# Design review: a minibinder against a streptococcal PaaI family thioesterase

The target was a PaaI family thioesterase from Streptococcus.

Target sequence: MKDLKLTQIVAFDNAIIEEVGEGHVLVSTVVGQQSLNIYGHAHGGYLFTLCDEVSGLTAMTVGCDTVTIQSNINYLKAAKVGQKLWIQSNMLHNGRTTKVIEVTIKNEGANLLVKGTFTMFVTGLRDSKEDEV

Starting binder sequence: GRVEPGQKLTVKQLFDLMRESAREVARELQRTGETVRIYRQELGRGRYLFLRADRATRRVDVYFGVESEPKPVLFERFRFKEEPR

Here is the predicted structure of the unmutated complex.
Amino acid sequence: MKDLKLTQIVAFDNAIIEEVGEGHVLVSTVVGQQSLNIYGHAHGGYLFTLCDEVSGLTAMTVGCDTVTIQSNINYLKAAKVGQKLWIQSNMLHNGRTTKVIEVTIKNEGANLLVKGTFTMFVTGLRDSKEDEV
Amino acid sequence: GRVEPGQKLTVKQLFDLMRESAREVARELQRTGETVRIYRQELGRGRYLFLRADRATRRVDVYFGVESEPKPVLFERFRFKEEPR
Repeated sequence: MKDLKLTQIVAFDNAIIEEVGEGHVLVSTVVGQQSLNIYGHAHGGYLFTLCDEVSGLTAMTVGCDTVTIQSNINYLKAAKVGQKLWIQSNMLHNGRTTKVIEVTIKNEGANLLVKGTFTMFVTGLRDSKEDEV
Repeated sequence: GRVEPGQKLTVKQLFDLMRESAREVARELQRTGETVRIYRQELGRGRYLFLRADRATRRVDVYFGVESEPKPVLFERFRFKEEPR
């Protein structure tokens, strides 16, 4: 069976982690051709995926594995192929079982393209997880 | 692969480097017989990896840090097999 993970990897794997601190992350990426809708703009699902992935990464900065249980997102201005996007998070609530994280996407001109809020549910602590090498 | 000074890594490249670095640090820990081995790799622009390999737990903790932040963040934890001396 062929690998069925192509779309999930492309959206975030080519991003660059610019800054990381407790409860905040800054990521950059360039909109690619494969991320476009029928109008030639970045697909809403692609933009959502960027925000959702950054939200998960933000929860990691405070020691938690999480899953998204609720989100709200507004698409305020189109993103076009070749534009560099800046995805910024800020943790608004750091509860033991839930985290609430605000995420924005801006372009090079600092125009707000996307604003979202993500509620994450804690599924575990990072220090109990491991992979083999 | 080592990172060139000043080069920014994509998320994929960063995680690949974390795995490779963890493998290398674990091999060195086992070769030297050390109880704990620490390694730090600069990624440019104040960003770094910090790795701590521990023989007792057979783990390598990999942290990503930014010098302007008070502490680095645990990104990956790997387990390795103990090899005979």

All structures and binding effects described here were predicted by computation, and none was measured.

## The polar rim and the binder's fourth strand

The first candidate combined p.Arg19Lys, p.Arg47Met, p.Arg59Tyr and p.Glu69Asn, and the predicted result was a loss of binding. Binder Arg19 and Arg47 had hydrogen-bonded to the backbones of target Glu132 and Ile17, respectively, and binder Arg59 had formed a salt bridge with target Glu130. Their replacements made no lasting contact, while Asn69 lost the hydrogen bond to target His24. These polar losses probably mattered, though no single substitution could be blamed.

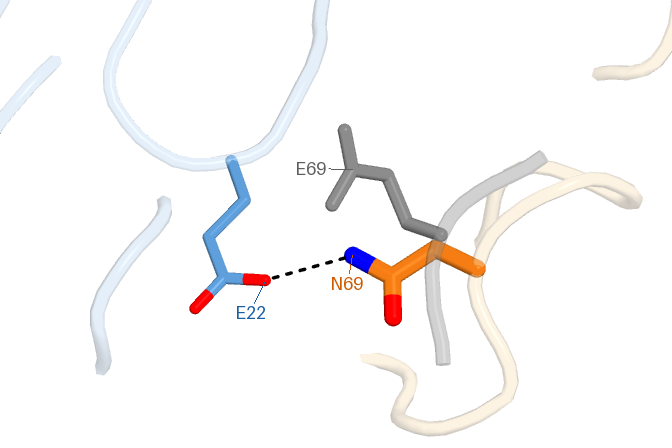
Binder p.Glu69Asn near target Glu22, with the old binder laid onto the new pose, the old side chain gray, the new one orange and the target blue. Each close-up shows one of several predicted models, with close polar atoms joined by dashes; the text goes by what most predictions agree on, which may be fewer bonds.

In a word, the prediction for p.Leu74Phe was worse. On the binder's fourth strand, Leu74 had only grazed target Met60 and Arg126. The larger ring lay against target Arg126 and Asp127, charged partners that may have offered it little, and binder Phe75 lost contact with target Ile17.

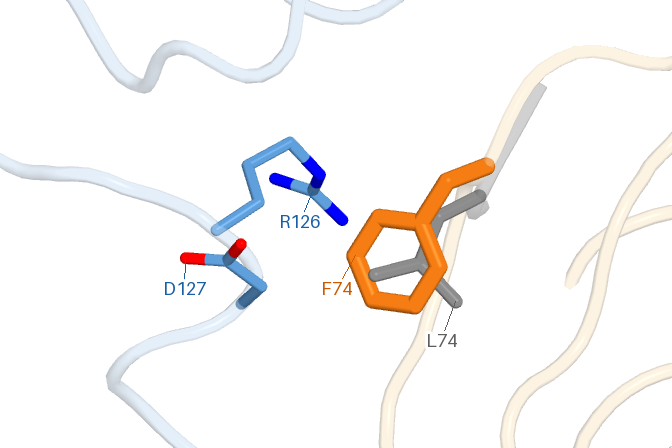
Binder p.Leu74Phe with target Arg126 and Asp127.

After p.Phe75Ile, predicted binding was reduced. Binder Phe75 had rested against target Ile17, Val20 and Leu57, whereas isoleucine kept only the backbone hydrogen bond to target Arg126. The lost packing was not necessarily the cause, since a side chain branched close to the backbone may simply have fitted less well than a flat ring.

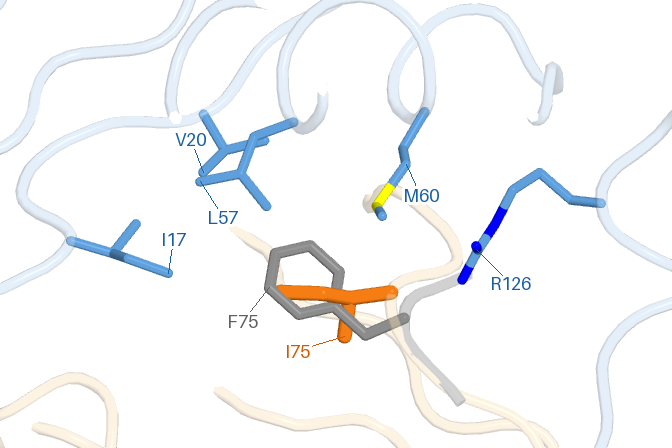
Binder p.Phe75Ile with target Ile17, Val20, Leu57, Met60 and Arg126.

Giving the binder p.Glu69Leu weakened modelled binding. From a binder loop, Glu69 had lain against target Gly21 and hydrogen-bonded to target His24. Leucine, whose side chain cannot form hydrogen bonds, merely brushed target Val20 and Gly21, suggesting that this edge preferred a polar partner.

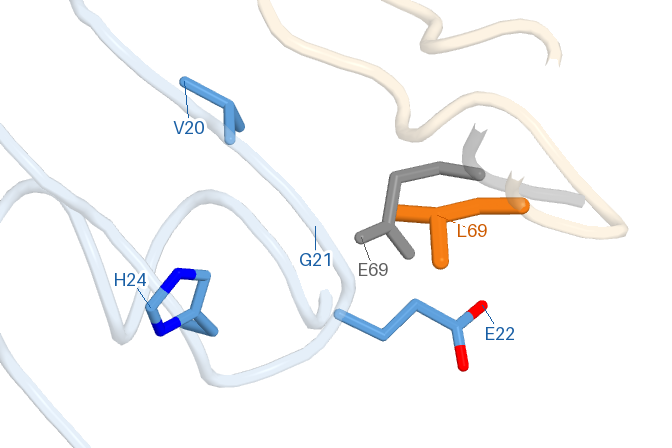
Binder p.Glu69Leu with target Val20, Gly21, Glu22 and His24.

The computed verdict on p.Lys8Glu, p.Val73Arg, p.Leu74Met and p.Arg77Tyr together was far worse. Reversing the charge at binder position 8 removed the salt bridge to target Glu18. Binder Arg73 traded packing against target Val20 and Thr61 for a salt bridge with target Glu22, and binder Met74 found no stable partner. Tyr77 stayed beside target Asp127 but lost the backbone pairing with target Asp131. Disturbing several separate attachments probably explained the size of the drop.

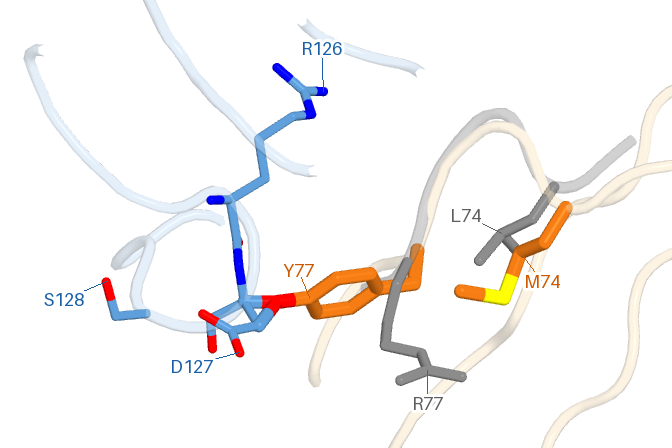
Binder p.Arg77Tyr and p.Leu74Met with target Arg126, Asp127 and Ser128, the old binder laid onto the new pose.

## The surface around target Ile17 and Val20

Binding after p.Leu9Ile was predicted to be lower. Both side chains at this binder loop position only skimmed target Ala15, Ile16 and Ile17, and binder Arg45 even gained a salt bridge with target Glu18. The contacts did not explain the decline.

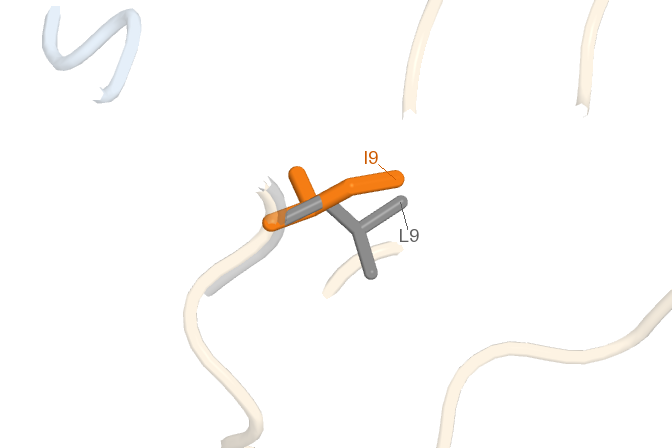
Binder p.Leu9Ile, with no target residue close enough to be drawn.

When the binder took on p.Phe64Ile, the result was a large predicted loss of binding. From the binder's third strand, Phe64 had spanned target Ile17 and Val20, but isoleucine reached only Val20. Binder Phe75 also slipped off target Ile17. The ring at position 64 may therefore have supported the surrounding hydrophobic cluster as well as touching the target.

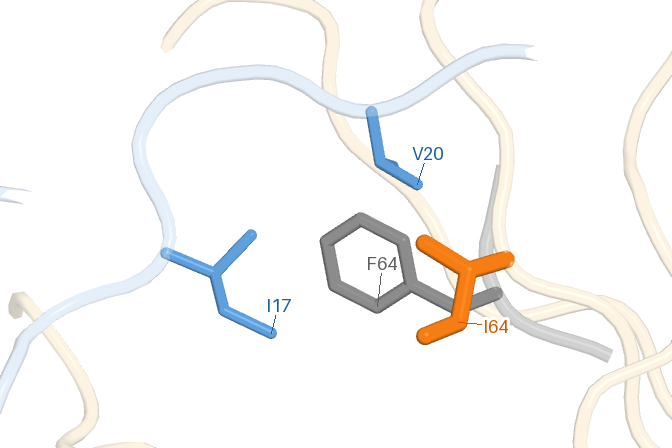
Binder p.Phe64Ile with target Ile17 and Val20.

For p.Leu14Ala, p.Glu69Asp, p.Glu76His and p.Arg79Pro combined, the prediction was much worse. Binder Ala14, like the leucine before it, hardly met target Ile17, and the shorter Asp69 lost its hold on the target. Binder His76 gained hydrogen bonds to target Arg126 and Asp131. Pro79, having neither a charge nor a backbone NH, gave up the salt bridge to target Glu130 and the backbone bond to target Asp131. The individual effects could not be separated.

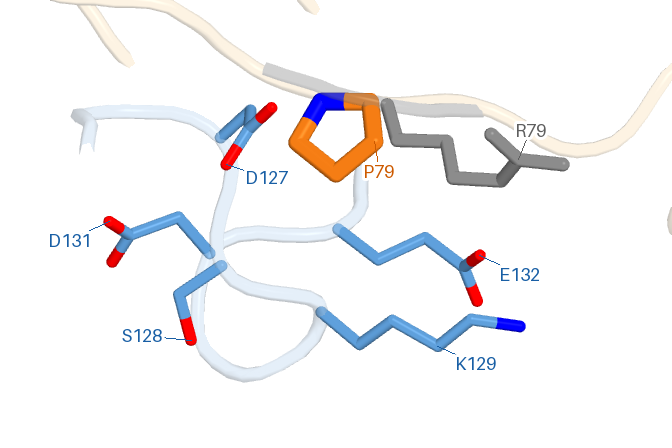
Binder p.Arg79Pro with target Asp127, Ser128, Lys129, Asp131 and Glu132, the old binder laid onto the new pose.

After p.Phe64Gly, p.Glu69Leu, p.Phe75His and p.Arg79Asn, expected binding was sharply reduced. This candidate could not be placed reliably on the target, so its contacts were unknown. Glycine removed the ring at binder position 64 and generally destabilizes strands, making it a plausible but unproven cause. The starting sequence remained the working design.

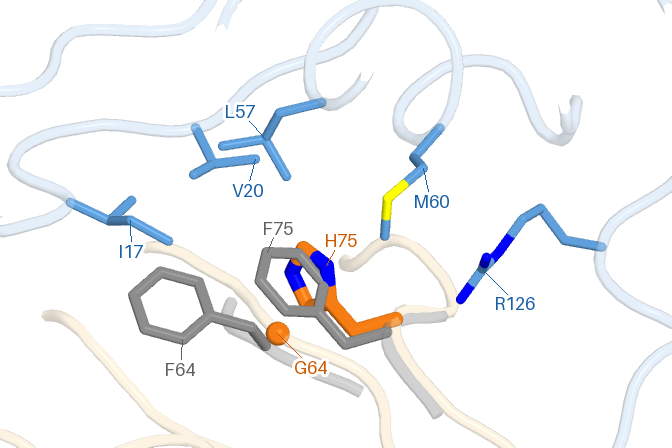
Binder p.Phe75His and p.Phe64Gly with target Ile17, Val20, Leu57, Met60 and Arg126, the variant laid onto the earlier design's pose.

Introducing p.Phe75His alone brought a large improvement in predicted binding. Histidine kept the backbone hydrogen bond to target Arg126 but lay against target Asp127 instead of the hydrophobic patch, a setting that plausibly suited a polar ring. Binder Leu9 gained a backbone bond to target Ile17, binder Leu14 packed against that same residue, and binder Thr10 met target Ala15. Binder Leu74 now rested on target Met60 and Thr61.

The gain came even though binder Phe64 left target Ile17 and binder Glu69 exchanged its bond to target His24 for one to the backbone of target Glu22. It may thus have reflected a broader resettling of the interface. This candidate became the working design.

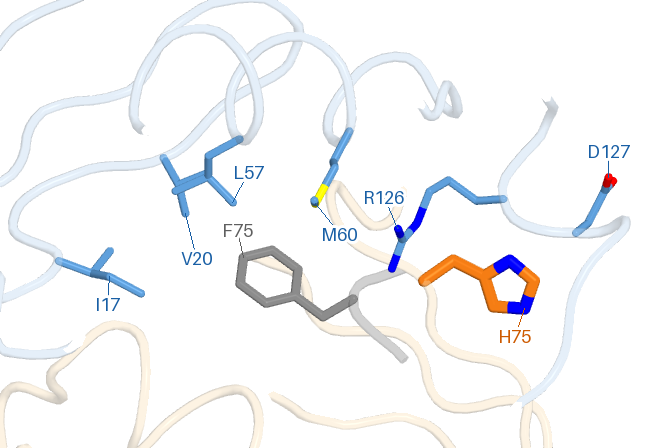
Binder p.Phe75His with target Ile17, Val20, Leu57, Met60, Arg126 and Asp127.

## The target's Glu22 loop and nearby helix

The modelled verdict on p.Lys8Tyr, p.Leu9Arg, p.Glu69Met and p.Leu74Ile was far worse than for the new working design. Binder Tyr8 lost the packing against target Ile16 and the salt bridge to target Glu18, while binder Arg9 preserved the backbone bond to target Ile17. Met69 lost the hydrogen bond to target Glu22, and Ile74 withdrew from target Met60 and Thr61. The missing polar contacts were reasonable suspects, although none was isolated here.

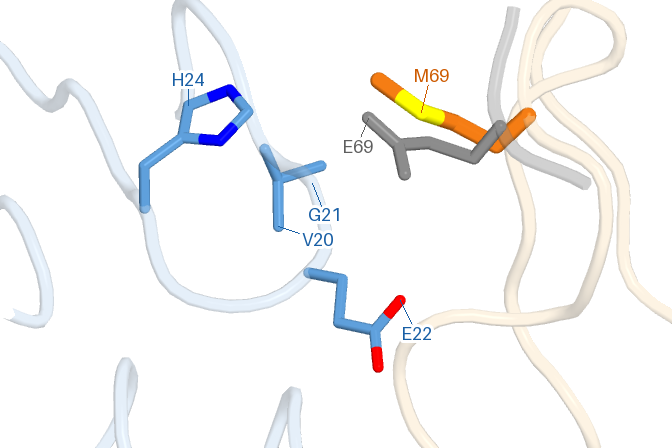
Binder p.Glu69Met with target Val20, Gly21, Glu22 and His24.

Computed binding after p.Lys71Arg was essentially unchanged. In its binder loop, Lys71 had scarcely reached target Glu22, whereas arginine formed a salt bridge with it. Such a pair may barely repay the cost of displacing water, and the substitution was not kept.

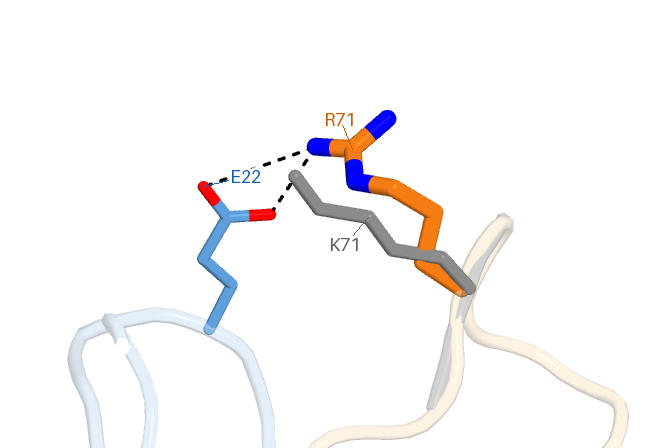
Binder p.Lys71Arg with target Glu22.

Adding p.Leu74Phe, this time beside His75, produced no clear change in predicted binding. The ring extended leucine's contacts with target Met60 and Thr61 to target Val20 and Leu57. However, binder His75 lost its backbone bond to target Arg126, which may have offset the extra packing. The same substitution had faced different target residues beside Phe75, showing how much its placement depended on its neighbor. The working design kept leucine.

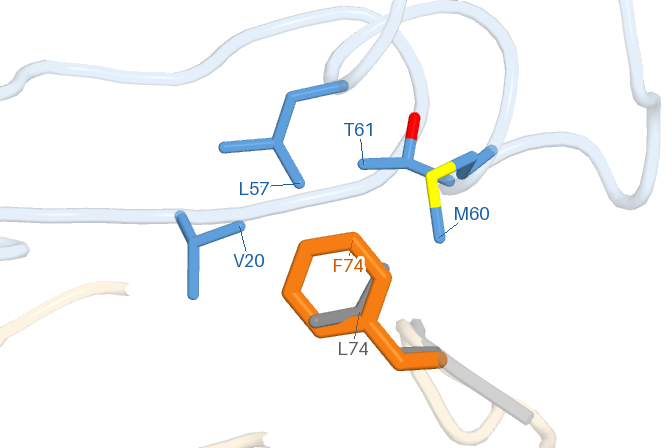
Binder p.Leu74Phe with target Val20, Leu57, Met60 and Thr61.

## The target's acidic tail

Summed up in a word, the forecast for p.Arg19Phe was worse. From the binder's helix, Arg19 had made a salt bridge with target Asp131 and a hydrogen bond to the backbone of target Glu132. Phenylalanine replaced these with packing against target Val133, apparently a poor exchange along so acidic a segment.

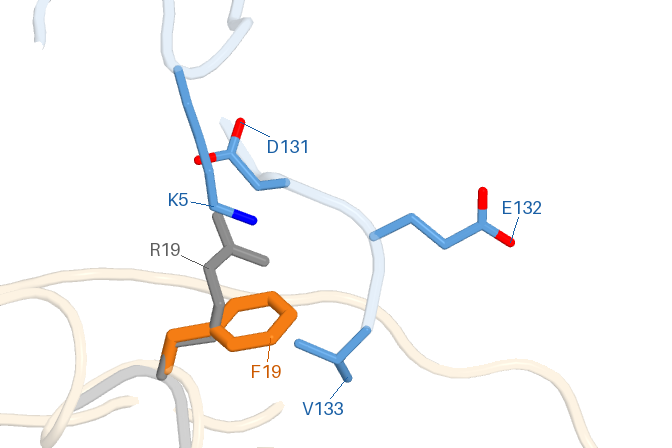
Binder p.Arg19Phe with target Lys5, Asp131, Glu132 and Val133.

After p.Arg79Pro alone, modelled binding was reduced. Proline, on the binder's fourth strand, still lay along the tail and kept the backbone bond to target Val133. The salt bridge to target Glu130 and the backbone bond to target Asp131 disappeared, so both arginine's charge and its backbone NH had probably been useful.

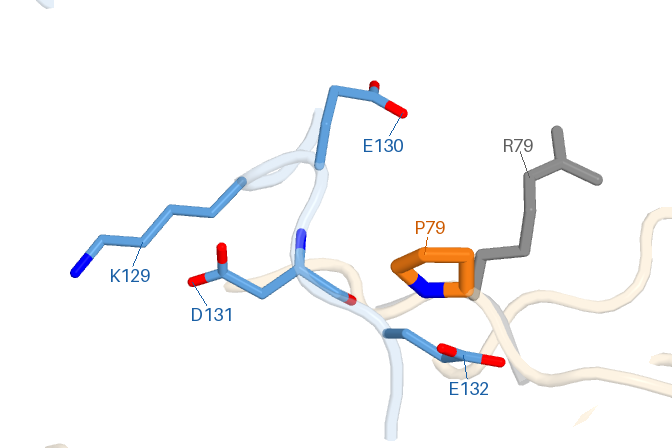
Binder p.Arg79Pro with target Lys129, Glu130, Asp131 and Glu132.

When the binder took on p.Gly1His, p.Thr35Asp, p.Leu74Phe and p.Glu76Ser, the predicted result was improved binding. Binder loop positions 1 and 35 had no persistent target contact before or after. Phe74 again covered target Val20, Leu57, Met60 and Thr61, but now binder His75 retained its backbone bond. Ser76 replaced a salt bridge to target Arg126 with a hydrogen bond and removed a negative charge near target Asp131.

Since p.Leu74Phe alone had been neutral in this background, relief of that repulsion was an attractive explanation, but the serine was never tested separately. All four substitutions were carried into the working design.

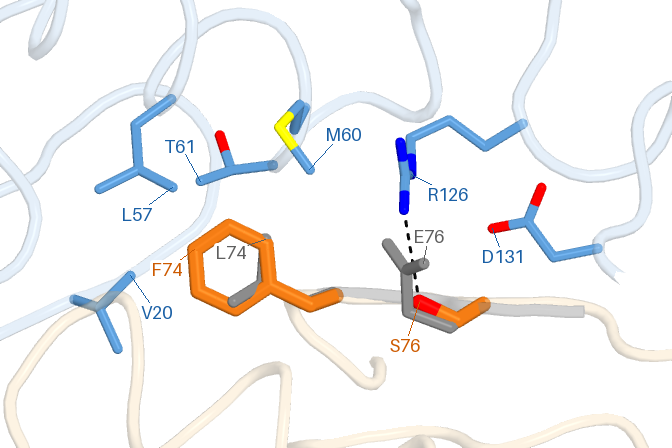
Binder p.Leu74Phe and p.Glu76Ser with target Val20, Leu57, Met60, Thr61, Arg126 and Asp131.

## Contacts around target Leu57 and Val133

The prediction for p.Lys8Leu, p.Val11Ile, p.Arg77Ile and p.Phe78Val was, in short, far worse. Ile11 in the binder's helix added contact with target Leu57, and binder Val78 still met target Asp131 and Val133. However, Leu8 lost the salt bridge to target Glu18, and Ile77 lost the hydrogen bonds to target Asp127 and Asp131 along with the packing against target Glu130. The added hydrophobic contact seemingly could not make up for the polar losses.

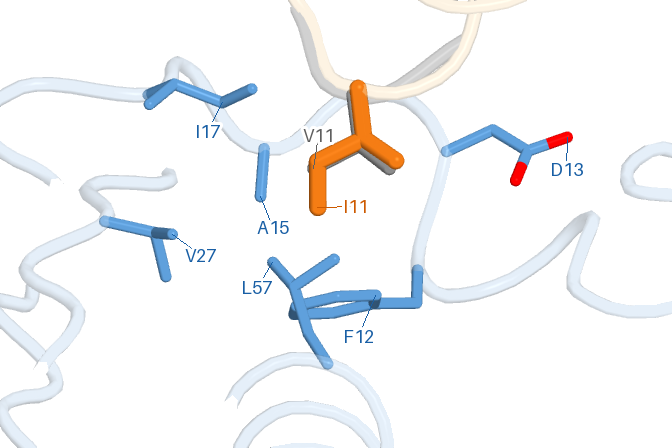
Binder p.Val11Ile with target Phe12, Asp13, Ala15, Ile17, Val27 and Leu57.

Binding after p.Phe74Ile was predicted to be about the same. Isoleucine gave up the ring's broad packing and only brushed target Leu57 and Thr61, while binder Phe64 regained contact with target Val20, perhaps in compensation. The ring at binder position 74 therefore appeared dispensable, although the working design retained it.

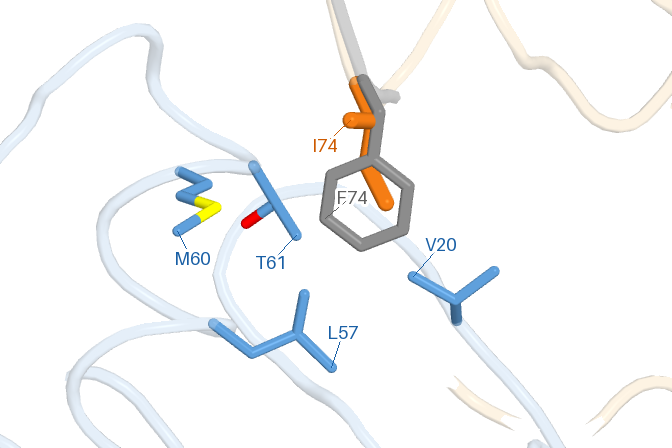
Binder p.Phe74Ile with target Val20, Leu57, Met60 and Thr61.

Giving the binder p.Phe80Leu made no appreciable difference to computed binding. Either side chain at this fourth-strand position made only glancing contact with target Val133, consistent with a peripheral role. Binder Arg23 and Lys81 gained packing against the tail, while binder Arg19 lost its bond to target Glu132. The substitution was not adopted.

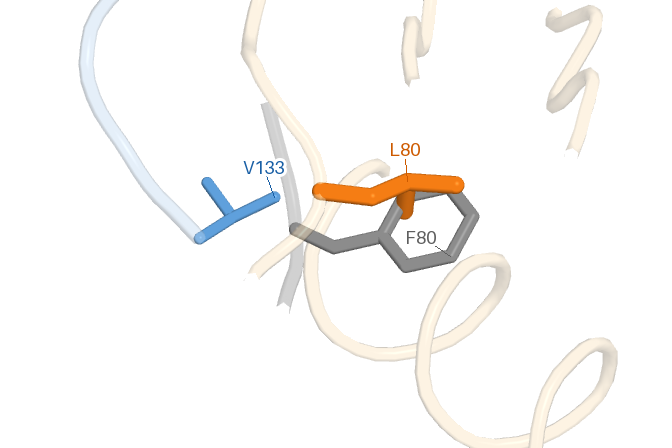
Binder p.Phe80Leu with target Val133.

## The interface as a whole

The best design carried p.Gly1His, p.Thr35Asp, p.Leu74Phe, p.Phe75His and p.Glu76Ser. It was predicted to bind far better than the starting binder, and its interface was modelled with confidence.

Final binder sequence: HRVEPGQKLTVKQLFDLMRESAREVARELQRTGEDVRIYRQELGRGRYLFLRADRATRRVDVYFGVESEPKPVFHSRFRFKEEPR

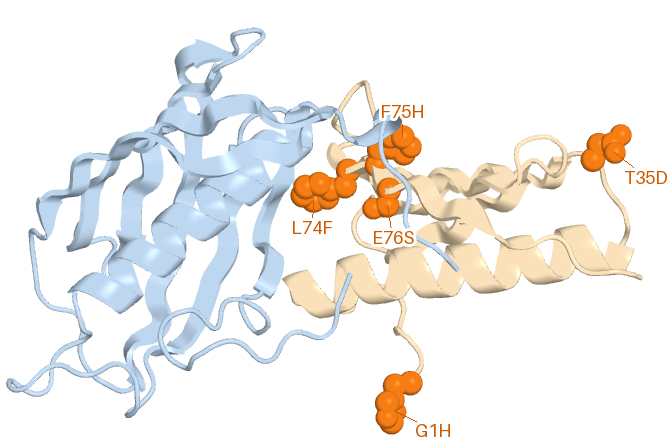
The whole final complex, with the target pale blue, the binder pale orange and the side chains that differ from the start as orange spheres.

The predictions favored a binder that paired its backbone with two stretches of the target: binder residues 9 to 12 along target Asp13 to Ile17, and binder residues 75 to 79 along target Arg126 to Val133. Positive side chains complemented both, with binder Lys8 facing target Glu18 and binder Arg19, Arg59, Arg77 and Arg79 lining the acidic tail. Single substitutions supported the arginines at 19 and 79, whereas evidence for the others came only from combinations.

Elsewhere on the binder, the predictions favored histidine at 75, the clearest single gain, along with phenylalanine at 64 and a glutamate able to hydrogen-bond at 69. Binder Val11, Leu14, Phe15, Val73 and Phe74 covered the largely hydrophobic surface around target Ile17, Val20 and Leu57. With His75 present, position 74 tolerated leucine, phenylalanine or isoleucine, and a small, neutral polar residue at 76 was plausibly helpful. The changes to avoid were isoleucine at 9, 64 or 75, proline at 79, and hydrophobic replacements for the charged residues that held the target's edge and tail.